The target was a HicB domain-containing protein from Lactobacillaceae: MANDQKDKRFLLRLDQALYDRLALEANRANQSVNMYIVSLLSENHGTKSFENRQIIGQTVSGADVNMDNGLVLVSGIYYRYLINDNSEVDDKAKYAVIEANGNILTLQKI

The starting binder was an antibody Fv, its heavy (HC) and light (LC) chains each numbered sequentially: VH: QVQLVQSGAEVKKPGASVKVSCKASGYTFDAFAVHWVRQAPGQGLEWMGRIMPFQGQSKYAPRLQDRVTMTRDTSTSTVYMELSSLRSEDTAVYYCARAGATPEAEGEDNDYWGQGTTVTVSS VL: DVVMTQSPLSLPVTLGQPASISCKSSQSLQSSNGENYLNWFQQRPGQSPRRLIYKASNRLSGVPDRFSGSGSGTDFTLKISRVEAEDVGVYYCMQSYKSPFTFGQGTRLEIK

Predicted starting complex, target first:
């Protein structure tokens, strides 16, 4: 299948000194300036791991939280958890993953 | 090898406070919940609460909530339990315990317990 | 709080014979995923407690297979198929379904 247009294009205005620095850094990384800028923005925006970005917004059942050992089961993988407001876990409730920091998930009752 | 080493025995008067330490070694300290459990002489076990060391979030038994505080110092891999306004019925052995990480999956599934700290409250 | 009631509180047993300890909870320990959050601990004389069983029936590593747990909901049992001398001590059930976690009163196992 040929790719559909997936890009958004816009005009970016930079100080000449900033552009020159980015161009030098991109060249050292063997990338175009555009590619290098996108990689920096992707890293800064998603300083969390790729796994963390995919997990934020997932829902989990309170039944999959083990209060004794401090773990939650999400899609077959055990993570450590925090409850955002430190409320009691309700095994009949649903929780959203609102933050992920390594293998530690912050959960909020929904 | 996992170890939890607790501070030594304490003798206190009613109304005082006690702070018991639990120093962890042999594992990634902030990865595991730590529980505190006490046992009065000749009596059963009472759960006091737990702390999540990576952020310090704690849950306490409601019966003790107004008098107990659990904290941690990640730089020394140590968890603390402080009990204030001591009464004679607080005389007990106090244990810290690290819960197993993944008993249903591969990895460390055993609990580890400190040796216990005797606190005697006498008037 | 969930009240945990053990019976018997004292259990004299002849070496090599079976032993059985009952634990009843004041409310169901079964979560909506079907798991029962009931644990069994052993405390040998002069020692810290040791977990033997989690989620009603699962032995921890290093626990001899003569120990088995069963039950669901509010009624749970720990069985020792052939009691050995090192089994002397106090056995506690504990629920980890609702905070605060609560223990039974303990069952003292002795060799008669």
């Amino acid at each position: 299948m040929a790719n559909d247009q997936k890009d958004k294009r816009f005009l970016l205005r930079l100080d000449q000194a900033l552009y020159d620095r980015l161009a030098l850094e991109a060249n050292r990384a063997n990338q175009s300036v555009n590619m290098y800028i996108v990689s920096l923005l992707s890293e800064n925006h998603g300083t969390k791991s790729f796994e963390n970005r995919q997990i934020i917004g997932q829902t989990v059942s309170g039944a999959d939280v083990n209060m004794d050992n401090g773990l939650v089961l999400v899609s077959g993988i055990y993570y450590r958890y925090l409850i955002n407001d430190n409320s009691e876990v309700d095994d009949k409730a649903k929780y959203a993953v609102i933050e992920a920091n390594g293998n530690i998930l912050t959960l909020q009752k929904i | 090898q996992v170890q939890l080493v607790q501070s030594g025995a304490e003798v206190k008067k009613p109304g005082a406070s006690v702070k018991v330490s639990c120093k962890a070694s042999g594992y990634t300290f902030d990865a595991f919940a730590v529980h505190w459990v006490r046992q009065a002489p000749g009596q059963g076990l009472e759960w006091m609460g737990r702390i999540m060391p990576f952020q310090g979030q704690s849950k306490y038994a409601p019966r003790l909530q107004d008098r107990v505080t659990m904290t941690r110092d990640t730089s020394t891999s140590t968890v603390y339990m402080e009990l204030s306004s001591l009464r004679s019925e607080d005389t007990a052995v106090y244990y810290c315990a690290r819960a197993g990480a993944t008993p249903e999956a591969e990895g460390e599934d055993n609990d580890y317990w400190g040796q216990g700290t005797t606190v005697t409250v006498s008037s | 709080d969930v009240v945990m009631t053990q019976s018997p509180l004292s259990l004299p047993v002849t070496l090599g014979q079976p032993a059985s300890i009952s634990c009843k909870s004041s409310q169901s320990l079964q979560s909506s995923n079907g798991e029962n959050y009931l644990n069994w601990f052993q405390q040998r004389p002069g020692q810290s407690p040791r977990r033997l069983i989690y989620k009603a029936s699962n032995r921890l590593s290093g626990v001899p297979d003569r120990f088995s747990g069963s039950g669901s909901g509010t009624d749970f049992t720990l069985k020792i198929s052939r009691v050995e001398a090192e089994d002397v001590g106090v056995y506690y059930c504990m629920q980890s379904y609702k905070s605060p976690f609560t223990f039974g009163q303990g069952t003292r196992l002795e060799i008669k």

All structures and effects on binding were computed, and none was tested by experiment.

The first variant changed HC Arg50 to Lys, and predicted binding was essentially unchanged. Arginine had only grazed target Met67 and Tyr81. Lysine hydrogen-bonded to the Met67 backbone, but with no net benefit, so the starting design remained the running best.

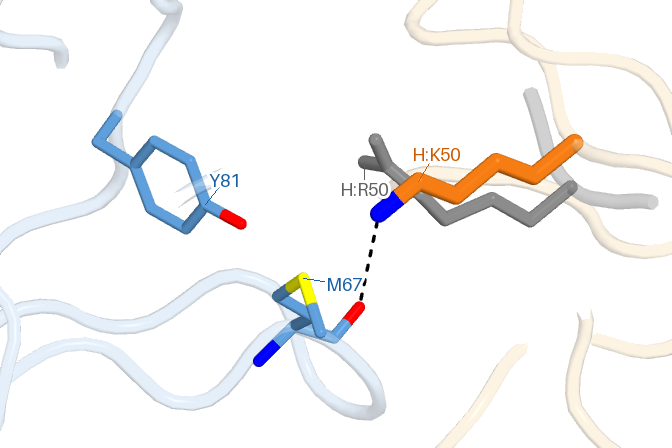
HC Arg50 to Lys beside target Met67 and Tyr81, with the old side chain gray, the new one orange and the target blue. Here and below, any dashes link polar atoms that lie close in one sampled model; the text counts only contacts that most of the models share.

Next came HC Ala99 to Arg, in CDR-H3, and the modelled interface improved. Alanine had rested against target Asn69. Arginine kept that contact and reached target Asp68, packing against it and forming a salt bridge, which probably explained the gain. This became the running best.

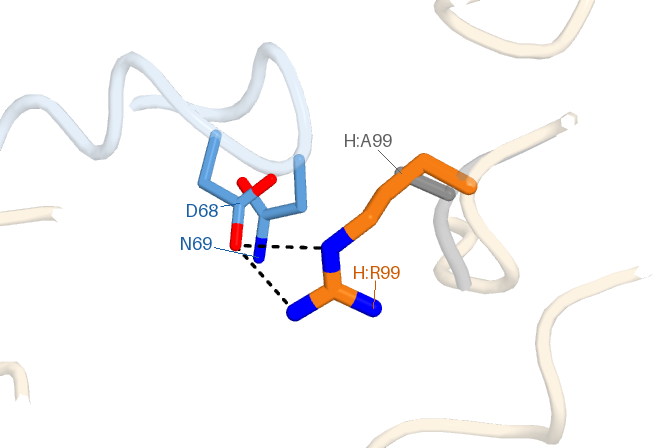
HC Ala99 to Arg, with target Asp68 and Asn69.

Changing HC Arg99 to Tyr ranked far worse. The complex could not be modelled reliably, leaving no new contacts to inspect. Tyrosine could not form the salt bridge, but neither could the original alanine, so its bulky ring may also have fitted poorly.

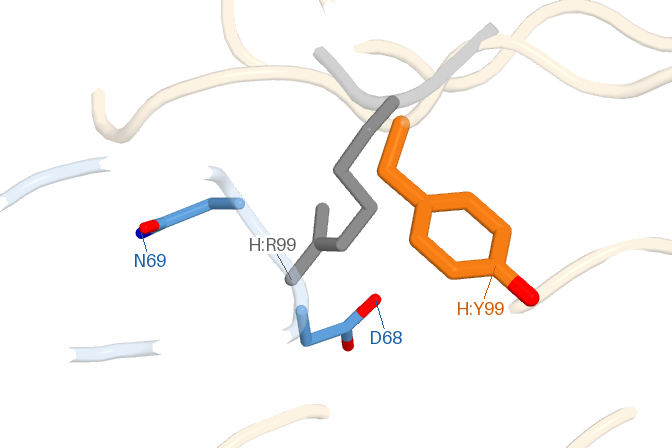
HC Arg99 to Tyr, overlaid on the earlier pose beside target Asp68 and Asn69.

Pairing HC Arg99 to Tyr with LC Lys55 to Gln came out far behind in the prediction, again without a dependable binding geometry. The CDR-L2 lysine had only brushed target Asn66, and the tyrosine alone had been enough for such a drop.

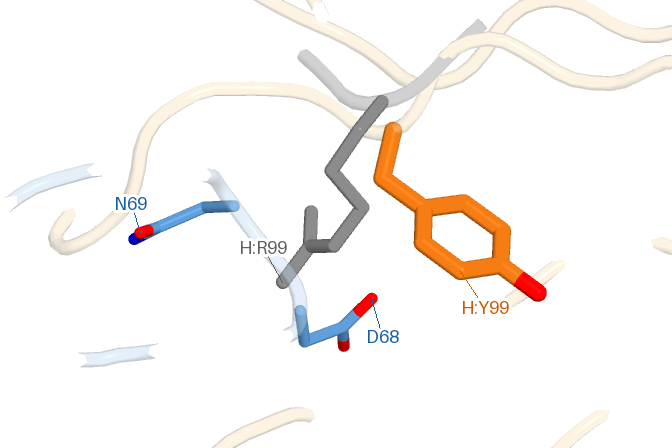
HC Arg99 to Tyr from the paired variant, overlaid near target Asp68 and Asn69.

With HC Phe54 to Ile and HC Arg99 to Leu, predicted binding was greatly reduced, and the antibody's placement was uncertain. The phenylalanine, in CDR-H2, had lain against target Arg80, Leu82 and Ile104. Losing the arginine's salt bridge was a plausible cause, though the two effects could not be separated.

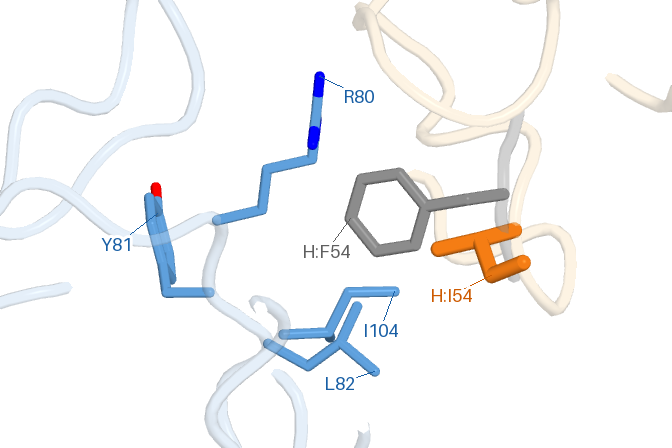
HC Phe54 to Ile, overlaid near target Arg80, Tyr81, Leu82 and Ile104.

HC Phe32 to Leu together with HC Phe54 to Glu ranked better. In CDR-H1, leucine settled against target Leu71 and Arg80, where phenylalanine had made no consistent contact. Glutamate gave up most of the packing at position 54, though its charge may have suited the nearby Arg80. The antibody also shifted, and HC Gln55 gained a hydrogen bond to the target Tyr81 backbone and contact with target Ile104. Neither substitution could be credited alone, and both entered the running best.

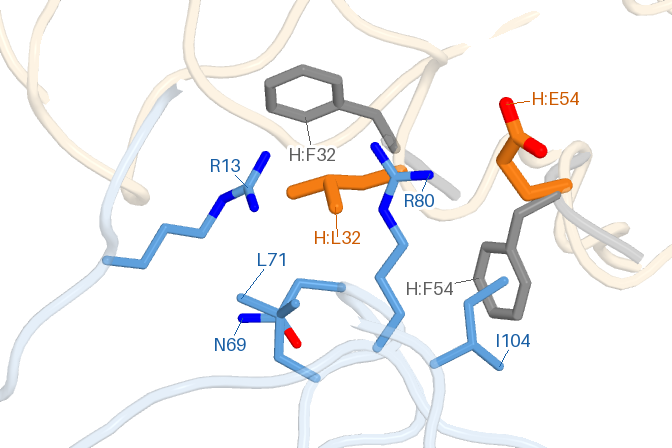
HC Phe32 to Leu and Phe54 to Glu, with the old binder overlaid on the new pose near target Leu71, Arg80 and Ile104.

The modelled interface deteriorated with the next pair.

I should name that pair in full: HC Leu32 to Arg and HC Ala101 to Ile. Arginine lost the leucine's packing against target Leu71 and Arg80, while isoleucine merely exchanged a glancing contact with target Leu11 for one with Leu71. A positive charge was probably a poor match for a patch made of a leucine and another arginine.

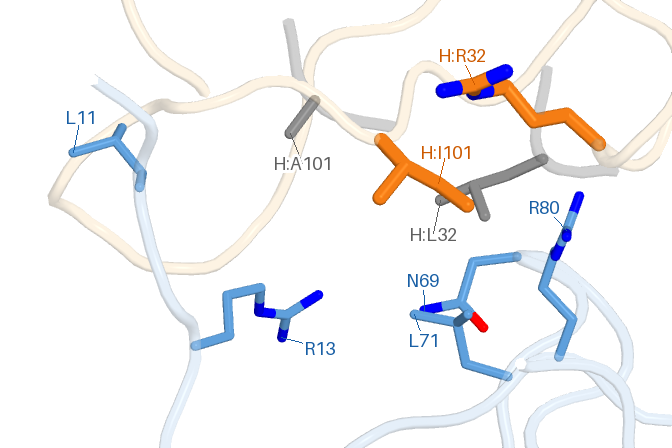
HC Leu32 to Arg and Ala101 to Ile, with target Leu11, Leu71 and Arg80.

In CDR-L3, LC Ser96 to Asn with LC Phe101 to Leu ranked far worse. Asparagine kept the serine's contact with target Asp68 and added a hydrogen bond. However, the phenylalanine had covered both target Met67 and Asp68, and leucine reached only Met67. The added bond evidently did not offset the cost of the pair.

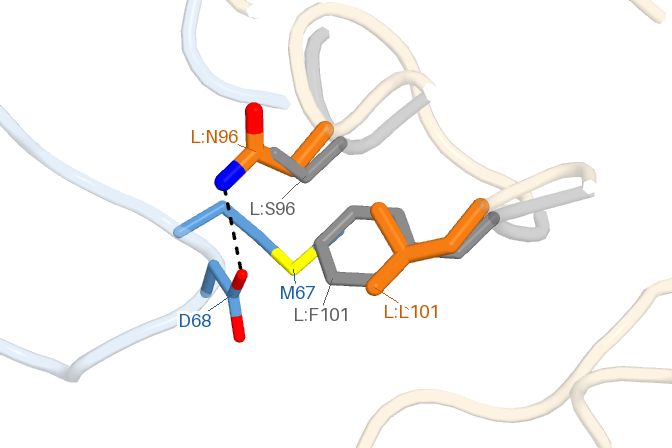
LC Ser96 to Asn and Phe101 to Leu, with target Met67 and Asp68.

Combining HC His35 to Phe with LC Asn33 to Val sharply reduced predicted binding. Histidine had hydrogen-bonded to the side chain and backbone of target Asp68, and asparagine to the backbone of target Ala63. The nonpolar replacements could make none of these bonds and kept little contact, so either or both may have been responsible.

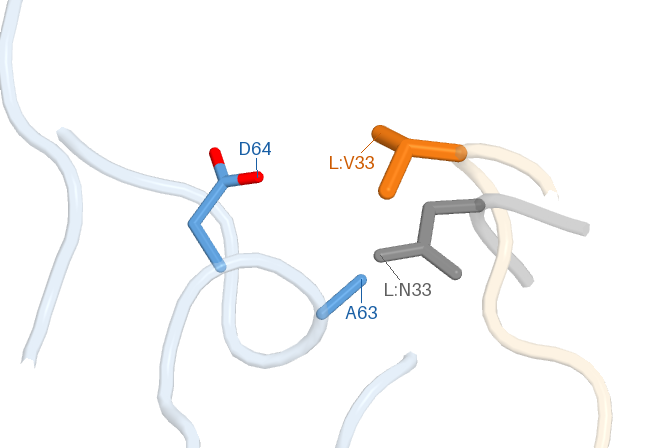
LC Asn33 to Val, with target Ala63 and Asp64.

HC Met52 to Phe left the ranking about the same and was not kept. Both side chains lay against target Gly70 and Tyr81, suggesting room for either hydrophobic shape. The hydrogen bond from LC Ser31 to target Asp91 disappeared, so that bond seemed dispensable.

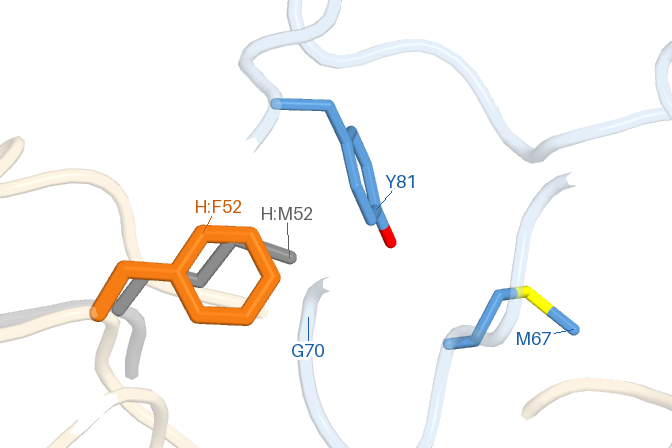
HC Met52 to Phe, with target Met67, Gly70 and Tyr81.

The variant carrying HC Glu54 to Pro and LC Asn39 to Asp came out behind in the prediction. Proline made firmer contact with target Ile104, but aspartate put a negative charge close to target Asp68, where the neutral asparagine had made little contact. Repulsion was the likelier explanation.

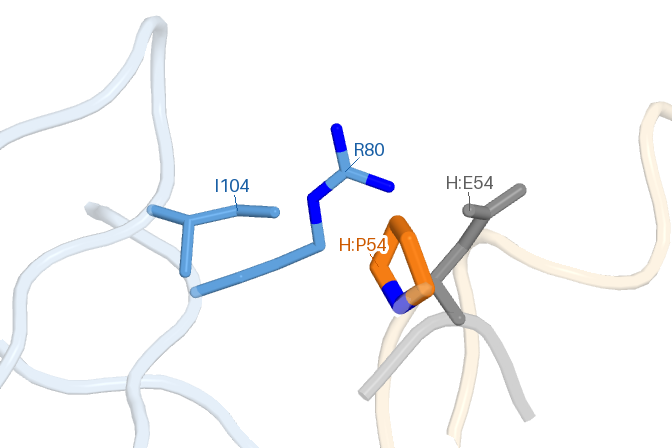
HC Glu54 to Pro, with target Arg80 and Ile104.

On changing HC Gln55 to Phe, the modelled interface deteriorated. Glutamine had touched target Arg80, Leu82 and Ile104 while hydrogen-bonding to the Tyr81 backbone. The ring kept only Leu82, and the antibody shifted. New contacts elsewhere apparently could not replace what the slimmer, polar side chain had provided.

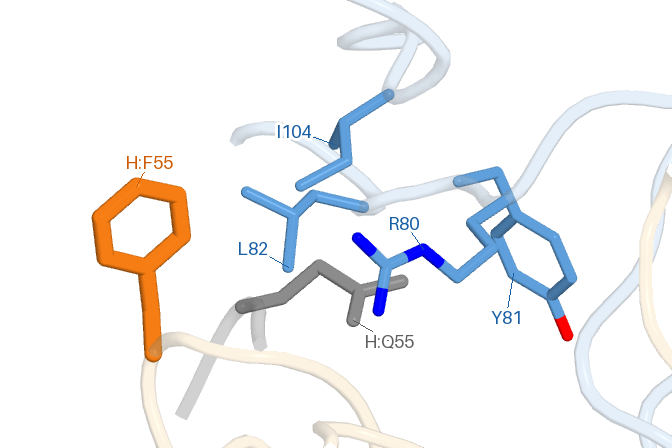
HC Gln55 to Phe, with target Arg80, Tyr81, Leu82 and Ile104.

LC Phe101 to Pro ranked far worse. Like leucine earlier, proline retained target Met67 and lost Asp68. This time the substitution stood alone, supporting a role for the ring's broad surface, although proline may also have strained the loop.

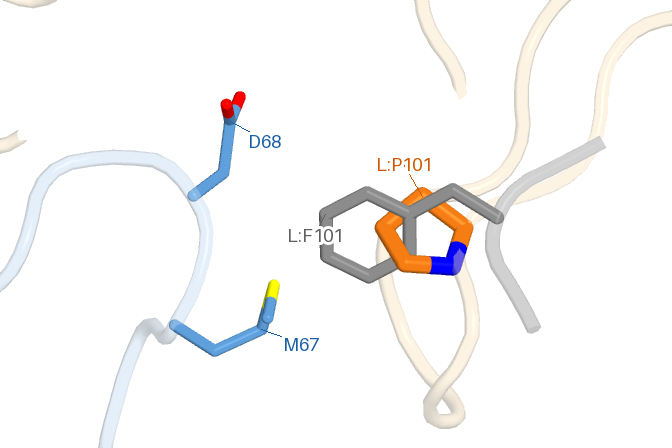
LC Phe101 to Pro, with target Met67 and Asp68.

With HC Gln57 to His and LC Ser96 to Asn, predicted binding was much reduced. Histidine stayed against target Leu82 but lost the glutamine's hydrogen bond to the target Ile83 backbone and its contact with target Asn86. Neighbouring HC Ser58 lost its bond to Asn86 too. The new asparagine again bonded to target Asp68, yet both variants containing it fared badly, so it may have carried a cost of its own.

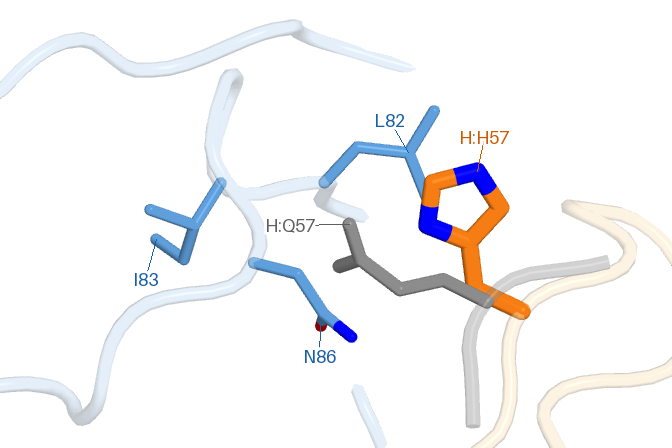
HC Gln57 to His, with target Leu82, Ile83 and Asn86.

HC Glu108 to Leu plus LC Ser99 to Tyr came out ahead in the prediction. The CDR-H3 glutamate had had no stable partner, whereas leucine nestled against target Arg13, Leu71 and Tyr78. Tyrosine preserved the serine's contact with target Met67 and its backbone hydrogen bond to target Glu88, and added packing against Glu88. Either gain could have helped, and both substitutions joined the running best.

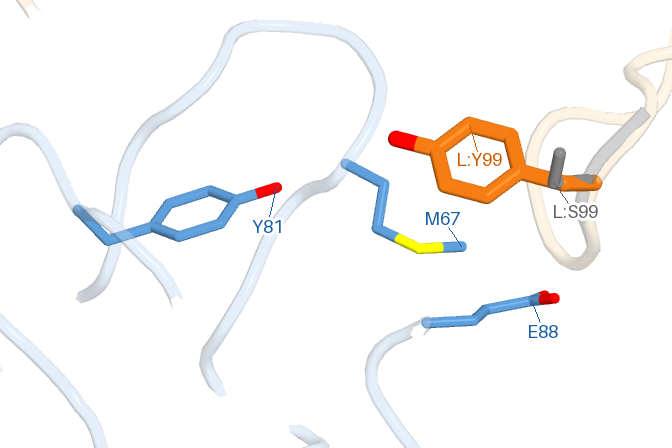
LC Ser99 to Tyr, with target Met67, Tyr81 and Glu88.

HC Ser58 to Thr with LC Tyr97 to Arg ranked worse. Threonine kept the backbone hydrogen bond to target Asn86. Arginine traded the tyrosine's hydrogen bond and packing at target Asp91 for a salt bridge, while HC contacts with target Arg80 were lost. The charge pair apparently did not repay those losses.

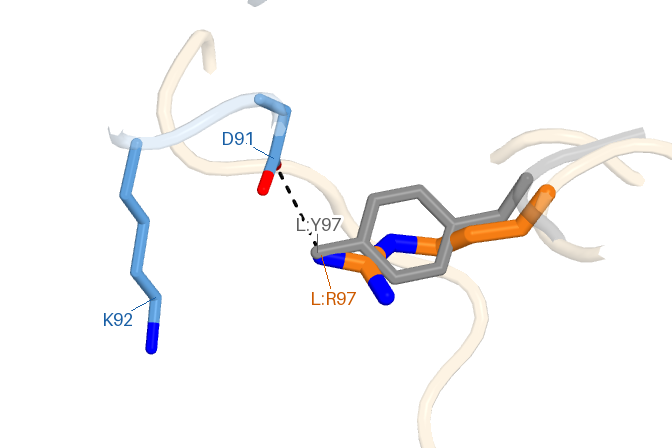
LC Tyr97 to Arg, with target Asp91 and Lys92.

The best design overall therefore carried HC Phe32 to Leu, Phe54 to Glu, Ala99 to Arg and Glu108 to Leu, with LC Ser99 to Tyr. It ranked far better than the start, and its interface was predicted with moderate confidence.

Its sequence was: VH: QVQLVQSGAEVKKPGASVKVSCKASGYTFDALAVHWVRQAPGQGLEWMGRIMPEQGQSKYAPRLQDRVTMTRDTSTSTVYMELSSLRSEDTAVYYCARRGATPEAEGLDNDYWGQGTTVTVSS VL: DVVMTQSPLSLPVTLGQPASISCKSSQSLQSSNGENYLNWFQQRPGQSPRRLIYKASNRLSGVPDRFSGSGSGTDFTLKISRVEAEDVGVYYCMQSYKYPFTFGQGTRLEIK

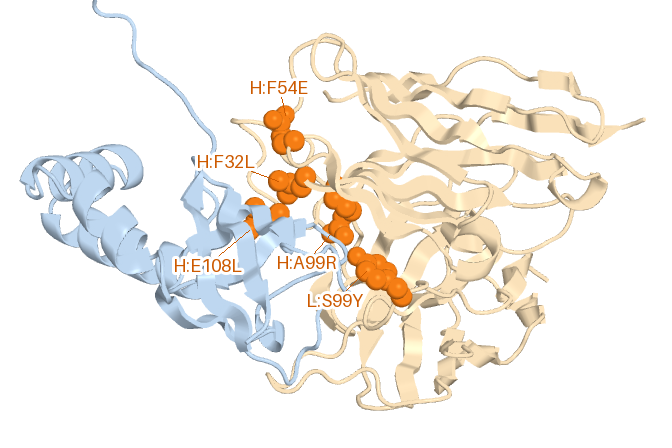
The final complex, with the target pale blue, the binder pale orange and side chains differing from the start as orange spheres.

The predictions favored a binder that surrounded target Asp68 with positive charge from HC Arg99 and LC Arg51, hydrogen bonds from HC His35, and the ring of LC Phe101. They favored glutamines at HC 55 and 57 for the target backbone at Tyr81 and Ile83. On evidence from paired substitutions, they also preferred leucines at HC 32 and 108 around target Leu71, tyrosines at LC 97 and 99, and asparagine at LC 33. HC 50 and 52 tolerated similar side chains. The changes to avoid were a large ring at HC 55 or 99, loss of the ring at LC 101 and, less certainly, negative charge near target Asp68, positive charge at HC 32, and asparagine at LC 96.